# Working over an antibody interface with a four-helix bundle

Target, a four-helix bundle protein from Algoriphagus: MKEQLKLRCKVFALSVIEMTEGLARKNATFPICNQIIRSSTSIGANYRAALRARSKAEFLSKLGIVEEEADETLYWLELIKDSGLGEASVIDPIWKECNELLSIFIATIKTSKENQKSSRNPINKSNT

Starting antibody Fv: VH: EVHLLESGGNLVQPGGSLRLSCAASGFTFSSYAMSWVRQAPGKGLEWVSGVYSVGGPTDYADAVKGRFTITRDNSKNTLYLQMNSLRAEDTAIYYCAKSNEVLRVSGFASWGQGTLVTVSS VL: DIQMTQSPSSLSASVGDRVTITCQASQDIFNKLAWYQQKPGKAPELRIYDASTLQTGVPSRFSGSGSGTDFTFTISSLQPEDIATYYCQQGLFYGSTFGPGTKVDIK

Predicted complex (target, then binder):
């Protein structure tokens, strides 16, 4: 359900915002927080833009951005954990959720591309 | 040990209101998504409503949207369901359920005993 | 919304039999499927989550498999205490839906 995935992305972004409040306060904390807040909130923002797309090409382009922002967010989470800025017990559930969202968006992109090929270019194969 | 205790089930007339409570203990209540699941007599399980642990976003089954409101009070470790404009088809045992993982919704590891709501003239 | 179906609606089997229940989702839910056991007059109990992960304390005769849209729950050797109704549930989205249930009885 598109509405349920929008909600899930919002909750994910909120969990990142809440997590940043508990990070160790070191020189690297503020720059990394800025990066992860931008990337994690962009997942939901670009997914909403994709749902308002006027064409399938625009939809796929916006979902590509969602995929990139989810992958970037995974990287920031790994840095926060491995640098000791955040506790593994706090970071690991967020990483798992981000990775699952990434997997969902990858699958959605794949399905949309397969449907586009079927409707545009019917296959004339002898493999029947 | 995780413990969930529902209360507030009662006999009410159609169009009436009722508020269910679920007292939680044995875990960090604020970390887990919580849900209400109902079961009409002799019928299957039906998810009613849920509230996420972070920020308080909620969701509802279509059958109860606009009539039911889920809330949580993390300071009292309590989940609520305000049920308005009750109908006969809302008659069921209402269970409080806790998600099995922090943040993710993978299943409900813990359930209360349920509280019976009967809507009858 | 994701619709869940289960098959069969009921079954009877002998003690020691292998029992198989299936669940289908109307769209890809990856591995996000849970299985519950509910005995009469009791709350449901989680047996399996994420399609194949046994909940803590669940006997090893219970297993789950599948991904995508097709899922299977298996009791390798049915015991008298396994008389119950079994439900699947998708856990991909917050608005979780349950399957209609499968009643398991002993012959």
């Amino acid at each position: 359900m598109k509405e349920q995935l929008k909600l899930r992305c919002k909750v994910f972004a909120l969990s990142v915002i809440e997590m940043t409040e508990g990070l160790a306060r070191k020189n690297a904390t503020f720059p990394i927080c800025n990066q992860i807040i931008r990337s994690s909130t962009s997942i939901g923002a670009n997914y909403r833009a994709a749902l308002r797309a006027r064409s399938k090409a625009e939809f796929l382009s916006k979902l590509g951005i969602v995929e990139e922002e989810a992958d970037e967010t995974l990287y920031w989470l790994e840095l926060i954990k491995d640098s000791g800025l955040g506790e593994a017990s706090v970071i690991d559930p967020i990483w798992k959720e981000c990775n699952e969202l990434l997997s969902i968006f990858i699958a959605t992109i794949k399905t949309s591309k397969e449907n586009q090929k079927s409707s545009r270019n019917p296959i004339n194969k002898s493999n029947t | 040990e995780v413990h969930l205790l529902e209360s507030g089930g009662n006999l009410v007339q159609p169009g009436g209101s009722l508020r269910l409570s679920c007292a939680a203990s044995g875990f960090t209540f604020s970390s887990y998504a919580m849900s209400w699941v109902r079961q009409a007599p002799g019928k299957g399980l039906e998810w009613v409503s849920g509230v996420y642990s972070v920020g308080g976003p909620t969701d509802y089954a279509d059958a109860v949207k606009g009539r039911f409101t889920i809330t949580r009070d993390n300071s009292k470790n309590t989940l609520y369901l305000q049920m308005n404009s009750l109908r006969a088809e809302d008659t069921a045992i209402y269970y409080c359920a806790k998600s099995n993982e922090v943040l993710r919704v993978s299943g409900f590891a813990s359930w209360g005993q349920g509280t019976l709501v009967t809507v009858s003239s | 919304d994701i619709q869940m179906t289960q098959s069969p609606s009921s079954l009877s089997a002998s003690v020691g039999d292998r029992v198989t229940i299936t669940c289908q989702a109307s769209q890809d839910i990856f591995n996000k499927l849970a299985w519950y056991q509910q005995k009469p007059g009791k709350a449901p109990e989680l047996r399996i989550y994420d399609a194949s992960t046994l909940q803590t304390g669940v006997p090893s005769r219970f297993s789950g498999s599948g991904s995508g849209t097709d899922f299977t729950f298996t009791i390798s050797s049915l015991q008298p205490e396994d008389i119950a109704t079994y439900y699947c549930q998708q856990g991909l989205f917050y608005g979780s839906t349950f399957g209609p249930g499968t009643k398991v009885d002993i012959k």

The site is a helical face running from Met1 to Glu18 and from Pro93 to Ala107 of the target. Heavy-chain (HC) loops lie over Leu7, Val11 and the region around Lys96, while light-chain (LC) loops reach the N-terminus and Ile104. They meet at Glu100.

Antibody residues carry HC or LC, and all others belong to the target. Numbering is sequential along each chain. Every structure and binding effect here comes from prediction, with nothing measured. Each step is compared with the baseline, the best design so far.

## Step 1: HC Arg104Tyr

The call for HC Arg104Tyr is that predicted binding falls sharply. The arginine, in CDR-H3, packs against Lys96 despite their shared charge and forms a salt bridge with Glu100. Tyrosine gives no reliable pose. Losing the bridge is the likely cause, and we keep the starting design.

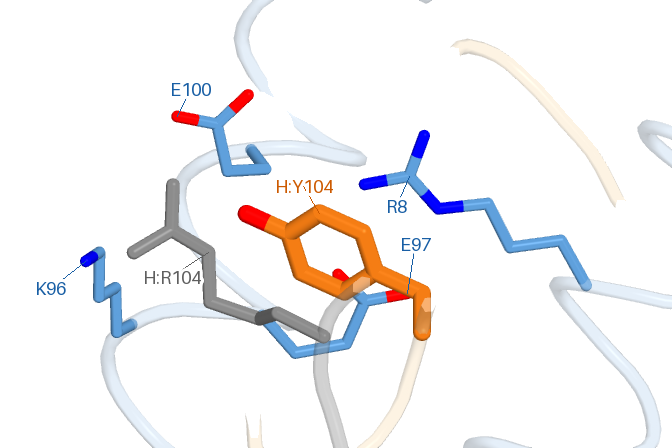
HC Arg104Tyr, with the old side chain gray, the new one orange, and target Arg8, Lys96, Glu97 and Glu100 blue. Throughout, dashed lines are the polar contacts of just the one model drawn; a bond that most other predictions lack is treated as absent in the text.

## Step 2: HC Leu103Val + LC Phe30Leu

With both swaps applied, predicted binding is enhanced. In CDR-H3, HC Val103 keeps the leucine's contact with Glu97 but trades Ser15 and Ile94 for Pro93. In CDR-L1, LC Leu30 stays on Ile104 and shifts from Ala107 to Ser103.

HC Arg104 now also packs against Glu100, although LC Asp50 comes near that like charge. Smaller hydrophobes may let the loops settle better, but neither swap can be credited alone. The pair becomes the baseline.

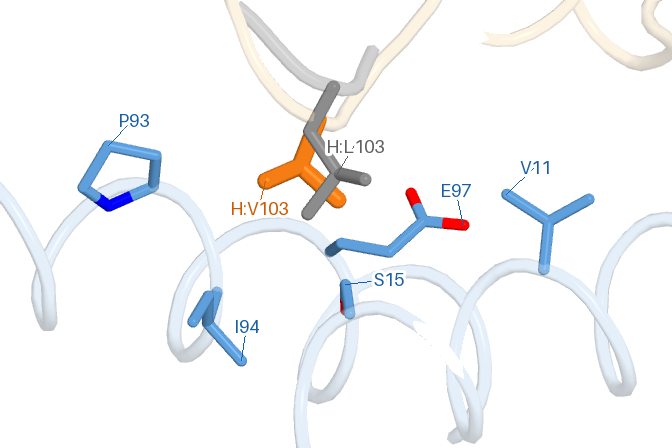
HC Leu103Val with target Ser15, Pro93, Ile94 and Glu97.

## Step 3: HC Val103Ala + LC Phe93Trp

This pair is predicted to be much worse. HC Val103 rests on Pro93 and Glu97, and LC Phe93, in CDR-L3, lies against Met1, Gln4 and Leu5. The variant has no dependable pose. Alanine may leave a gap, or tryptophan may crowd the N-terminus, and we drop both.

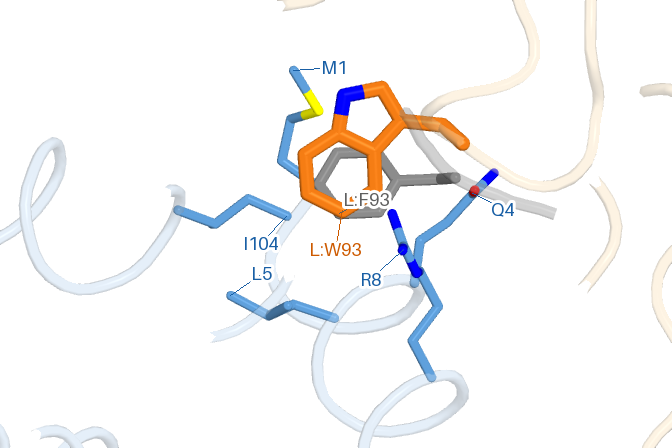
LC Phe93Trp with target Met1, Gln4, Leu5 and Arg8.

## Step 4: LC Tyr94Leu

Here the call is that predicted binding goes up. Neither side chain at this CDR-L3 position touches the target consistently, so contacts do not explain the gain. An effect on loop shape is possible. LC Leu94 joins the baseline.

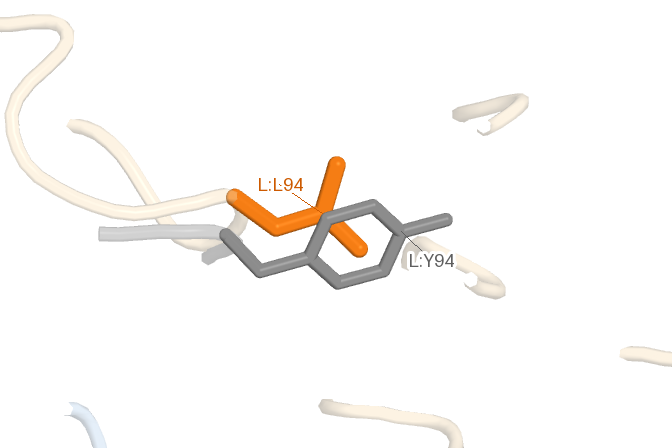
LC Tyr94Leu, with no target residue close enough to draw.

## Step 5: HC Pro57Ile + HC Arg104Tyr

With these swaps, binding is expected to be greatly reduced. In CDR-H2, isoleucine extends the proline's footprint on Leu7 and Val11 to Lys10 and Leu14, and HC Val54 picks up Val11. HC Tyr104 packs against Arg8, Lys96, Glu97 and Glu100, but cannot make the salt bridge.

LC Leu30 also loses Ser103, and LC Lys32 stops packing on Glu100. Given step 1, the tyrosine is the main suspect. The baseline stands.

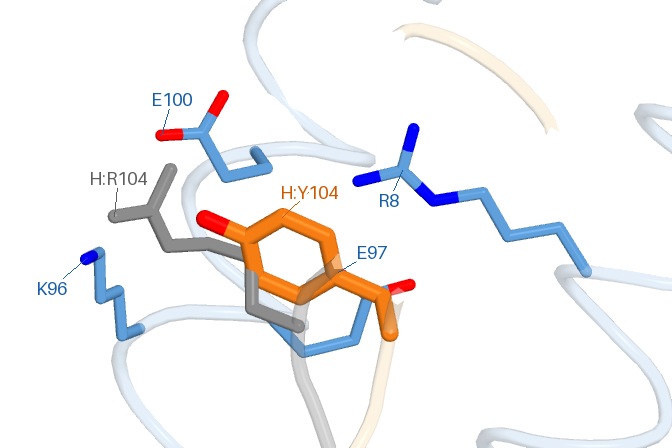
HC Arg104Tyr with target Arg8, Lys96, Glu97 and Glu100.

## Step 6: HC Arg104Tyr

Alone on this baseline, the swap is predicted to be far worse. The arginine's packing on Lys96 and Glu100 and its salt bridge give way to an uncertain pose. The accepted swaps apparently cannot compensate, so the arginine stays.

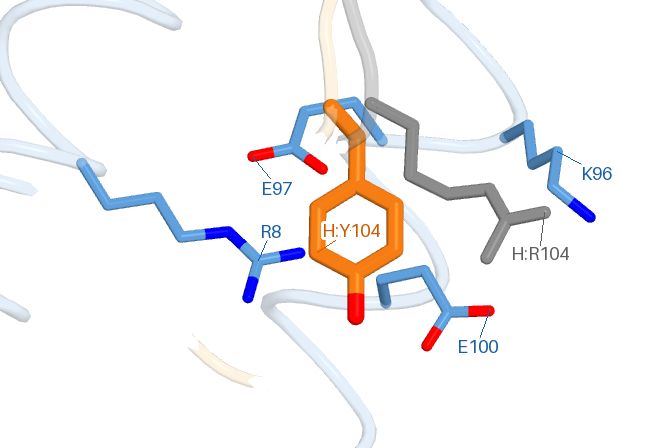
HC Arg104Tyr beside target Arg8, Lys96, Glu97 and Glu100.

## Step 7: HC Pro57Ile + LC Leu92Ile

The call for this pair is that predicted binding is about flat. HC Ile57 again spans Leu7, Lys10, Val11 and Leu14, while HC Val54 gains Val11 and loses Ser15. In CDR-L3, LC Ile92 preserves the leucine's packing on Ile104 and backbone hydrogen bond to Arg8, but lets go of Met1.

Both swaps may be neutral, or they may cancel. Neither is carried forward.

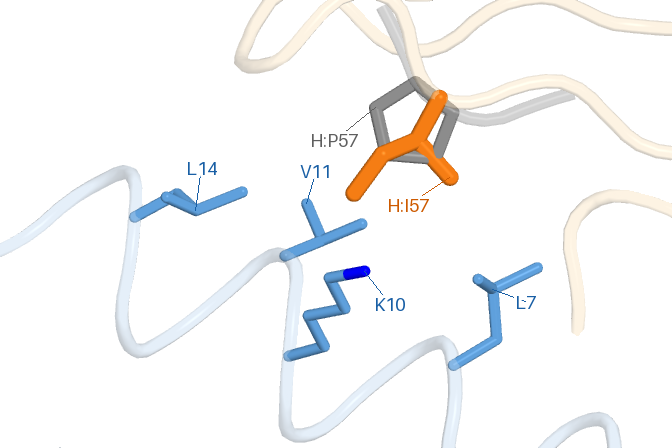
HC Pro57Ile with target Leu7, Lys10, Val11 and Leu14.

## Step 8: HC Gly56Ser

With serine here, modelled binding is strongly reduced. Neither residue makes steady contact with the target, but their CDR-H2 neighbors suffer: HC Tyr52 loses Leu7, and HC Val54 loses Leu14 and Ser15. Glycine may permit a backbone turn that holds those side chains against the helix. We keep it.

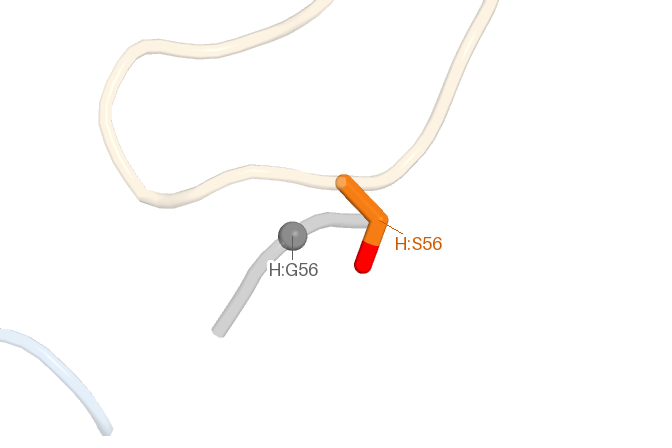
HC Gly56Ser, with no target residue within drawing range.

## Step 9: HC Val102Gln

The prediction for HC Val102Gln is no real difference. The valine in CDR-H3 packs on Pro93, whereas the polar glutamine only grazes it, which suggests that this contact contributes little. The baseline keeps valine.

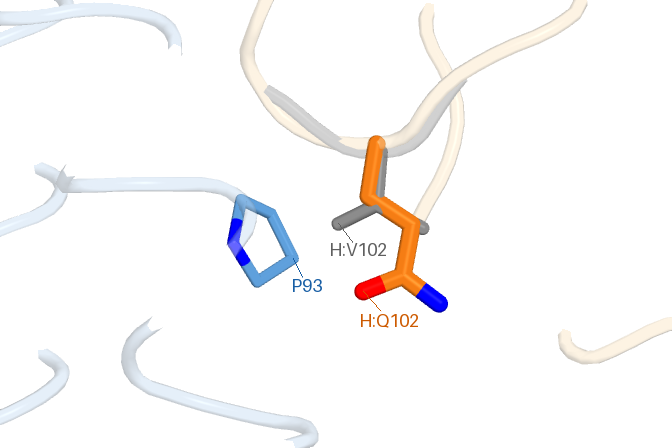
HC Val102Gln with target Pro93.

## Step 10: HC Arg104Tyr + LC Phe93Val

The call here is that predicted binding drops steeply. The swaps remove both the arginine that bridges to Glu100 and the ring that covers Met1, Gln4, Leu5 and Arg8, and no convincing pose emerges. The tyrosine is this damaging by itself, so we learn little about LC Val93. Both are discarded.

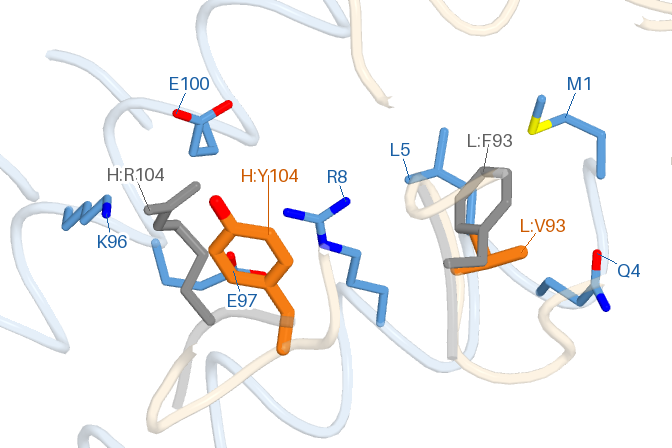
HC Arg104Tyr + LC Phe93Val with target Met1, Gln4, Leu5, Arg8, Lys96, Glu97 and Glu100.

## Step 11: HC Tyr52Arg + HC Asp59Ser

With these CDR-H2 swaps, binding is expected to be much weaker. HC Tyr52 packs on Leu7 and Val11, but the arginine forms a salt bridge with Glu18 in a different pose. HC Ser59 loses the aspartate's light touch on Gln4 and Leu7.

The new charge pair seems a poor trade for an aromatic ring on a hydrophobic patch, although the serine may share responsibility. The baseline holds.

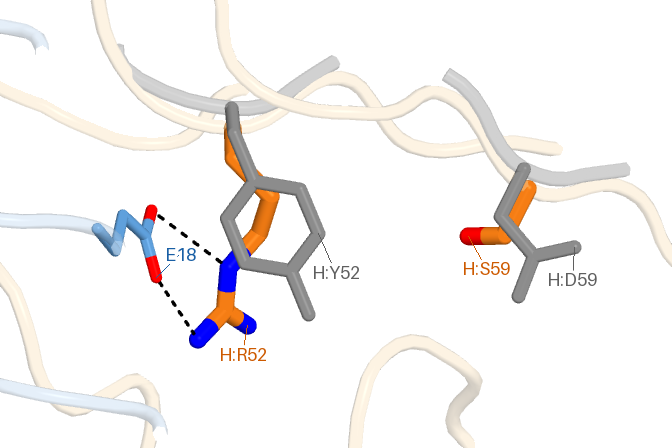
HC Tyr52Arg + HC Asp59Ser with target Glu18, the old binder laid onto the new pose.

## Step 12: HC Tyr52Phe + LC Phe93Ser

This combination is predicted to be far worse. HC Phe52 retains the tyrosine's packing on Leu7 and Val11, and HC Val54 gains Glu18. LC Ser93, however, keeps Gln4 while giving up Met1, Leu5 and Arg8. LC Leu30 also comes off Ser103, and LC Leu92 off Ile104.

The losses cluster on the light chain, which points toward the serine without isolating it. We take neither swap.

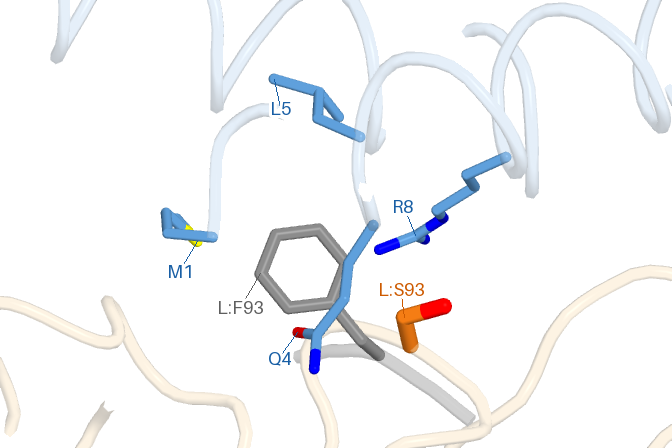
LC Phe93Ser with target Met1, Gln4, Leu5 and Arg8.

## Step 13: LC Asp28Glu + LC Leu92Ala

The call for these two is a large fall in predicted binding. The acidic CDR-L1 residue stays peripheral, brushing Met1 instead of Ala107. LC Ala92 keeps the backbone hydrogen bond to Arg8 but reaches neither Met1 nor Ile104.

Isoleucine here held on to Ile104 in step 7 with no net penalty, so that packing may be what matters, though both tests involve a second swap. The baseline is unchanged.

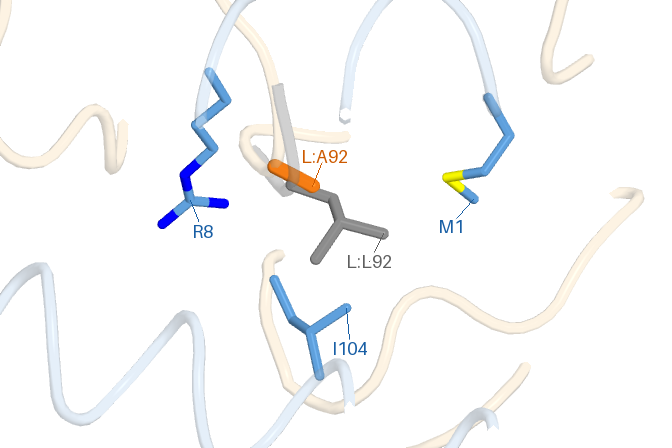
LC Leu92Ala with target Met1, Arg8 and Ile104.

## Step 14: HC Pro57Val

With valine in place, predicted binding is enhanced. It packs on Leu7 and Val11 just as proline does, and HC Val54 loses Ser15, so the contacts offer no clear explanation. Valine may suit the loop backbone or fit the patch more snugly. It enters the baseline.

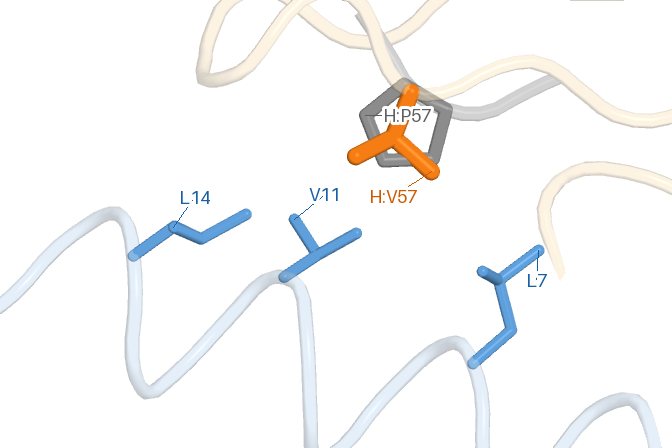
HC Pro57Val with target Leu7, Val11 and Leu14.

## Step 15: HC Arg104Tyr

The prediction for this swap is again much worse. Tyrosine packs on Arg8, Glu97 and Glu100, but the arginine's Lys96 contact and Glu100 salt bridge are gone. Even when the ring finds a place, packing seems unable to replace the charge. We keep the arginine.

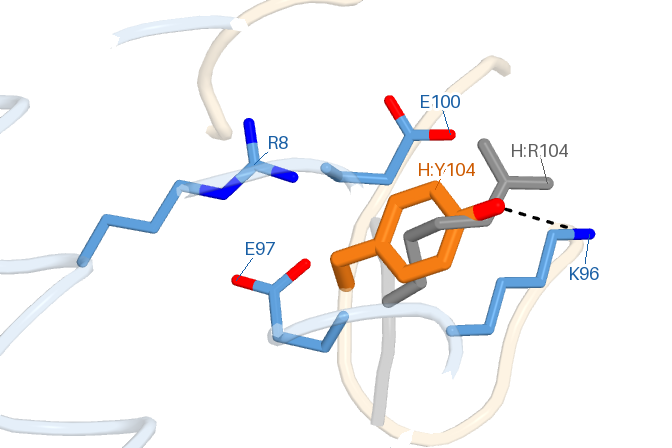
HC Arg104Tyr among target Arg8, Lys96, Glu97 and Glu100.

## The resulting design

The best design comes from step 14 and carries HC Pro57Val + HC Leu103Val + LC Phe30Leu + LC Tyr94Leu. It is predicted to bind far better than the start, with a confidently modelled interface.

Its sequence: VH: EVHLLESGGNLVQPGGSLRLSCAASGFTFSSYAMSWVRQAPGKGLEWVSGVYSVGGVTDYADAVKGRFTITRDNSKNTLYLQMNSLRAEDTAIYYCAKSNEVVRVSGFASWGQGTLVTVSS VL: DIQMTQSPSSLSASVGDRVTITCQASQDILNKLAWYQQKPGKAPELRIYDASTLQTGVPSRFSGSGSGTDFTFTISSLQPEDIATYYCQQGLFLGSTFGPGTKVDIK

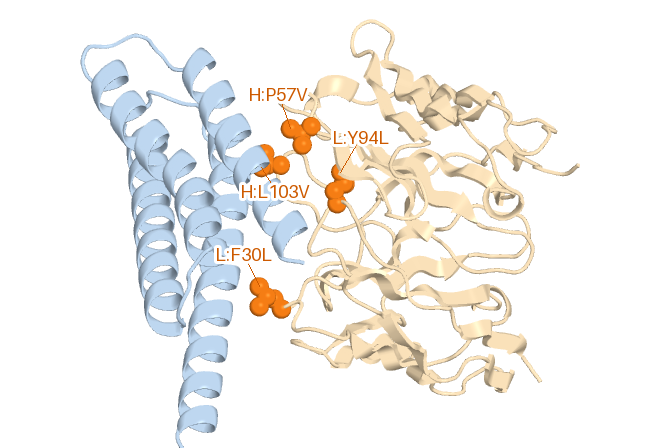
The whole final complex, with the target pale blue, the binder pale orange, and side chains that differ from the start as orange spheres.

## What this target wants

The predictions favor a charged center. HC Arg104 and LC Lys32 both pair with Glu100, and HC Glu101 pairs with Lys96. The arginine is the best-tested requirement, since every design with tyrosine there fares much worse.

Around that center they favor hydrophobic side chains of moderate size: HC Val57 beside the aromatic HC Tyr52 on Leu7 and Val11, HC Val54 on Leu14, HC Val103 on Pro93 and Glu97, and LC Leu30 and LC Leu92 on Ile104. LC Phe93 covers the N-terminus. Just off the interface, they prefer glycine at HC 56 and leucine at LC 94, while HC 102 tolerates glutamine.

They disfavor tyrosine at HC 104 and serine at HC 56. On the weaker evidence of paired swaps, they also argue against arginine at HC 52, alanine at HC 103 or LC 92, and serine or tryptophan at LC 93.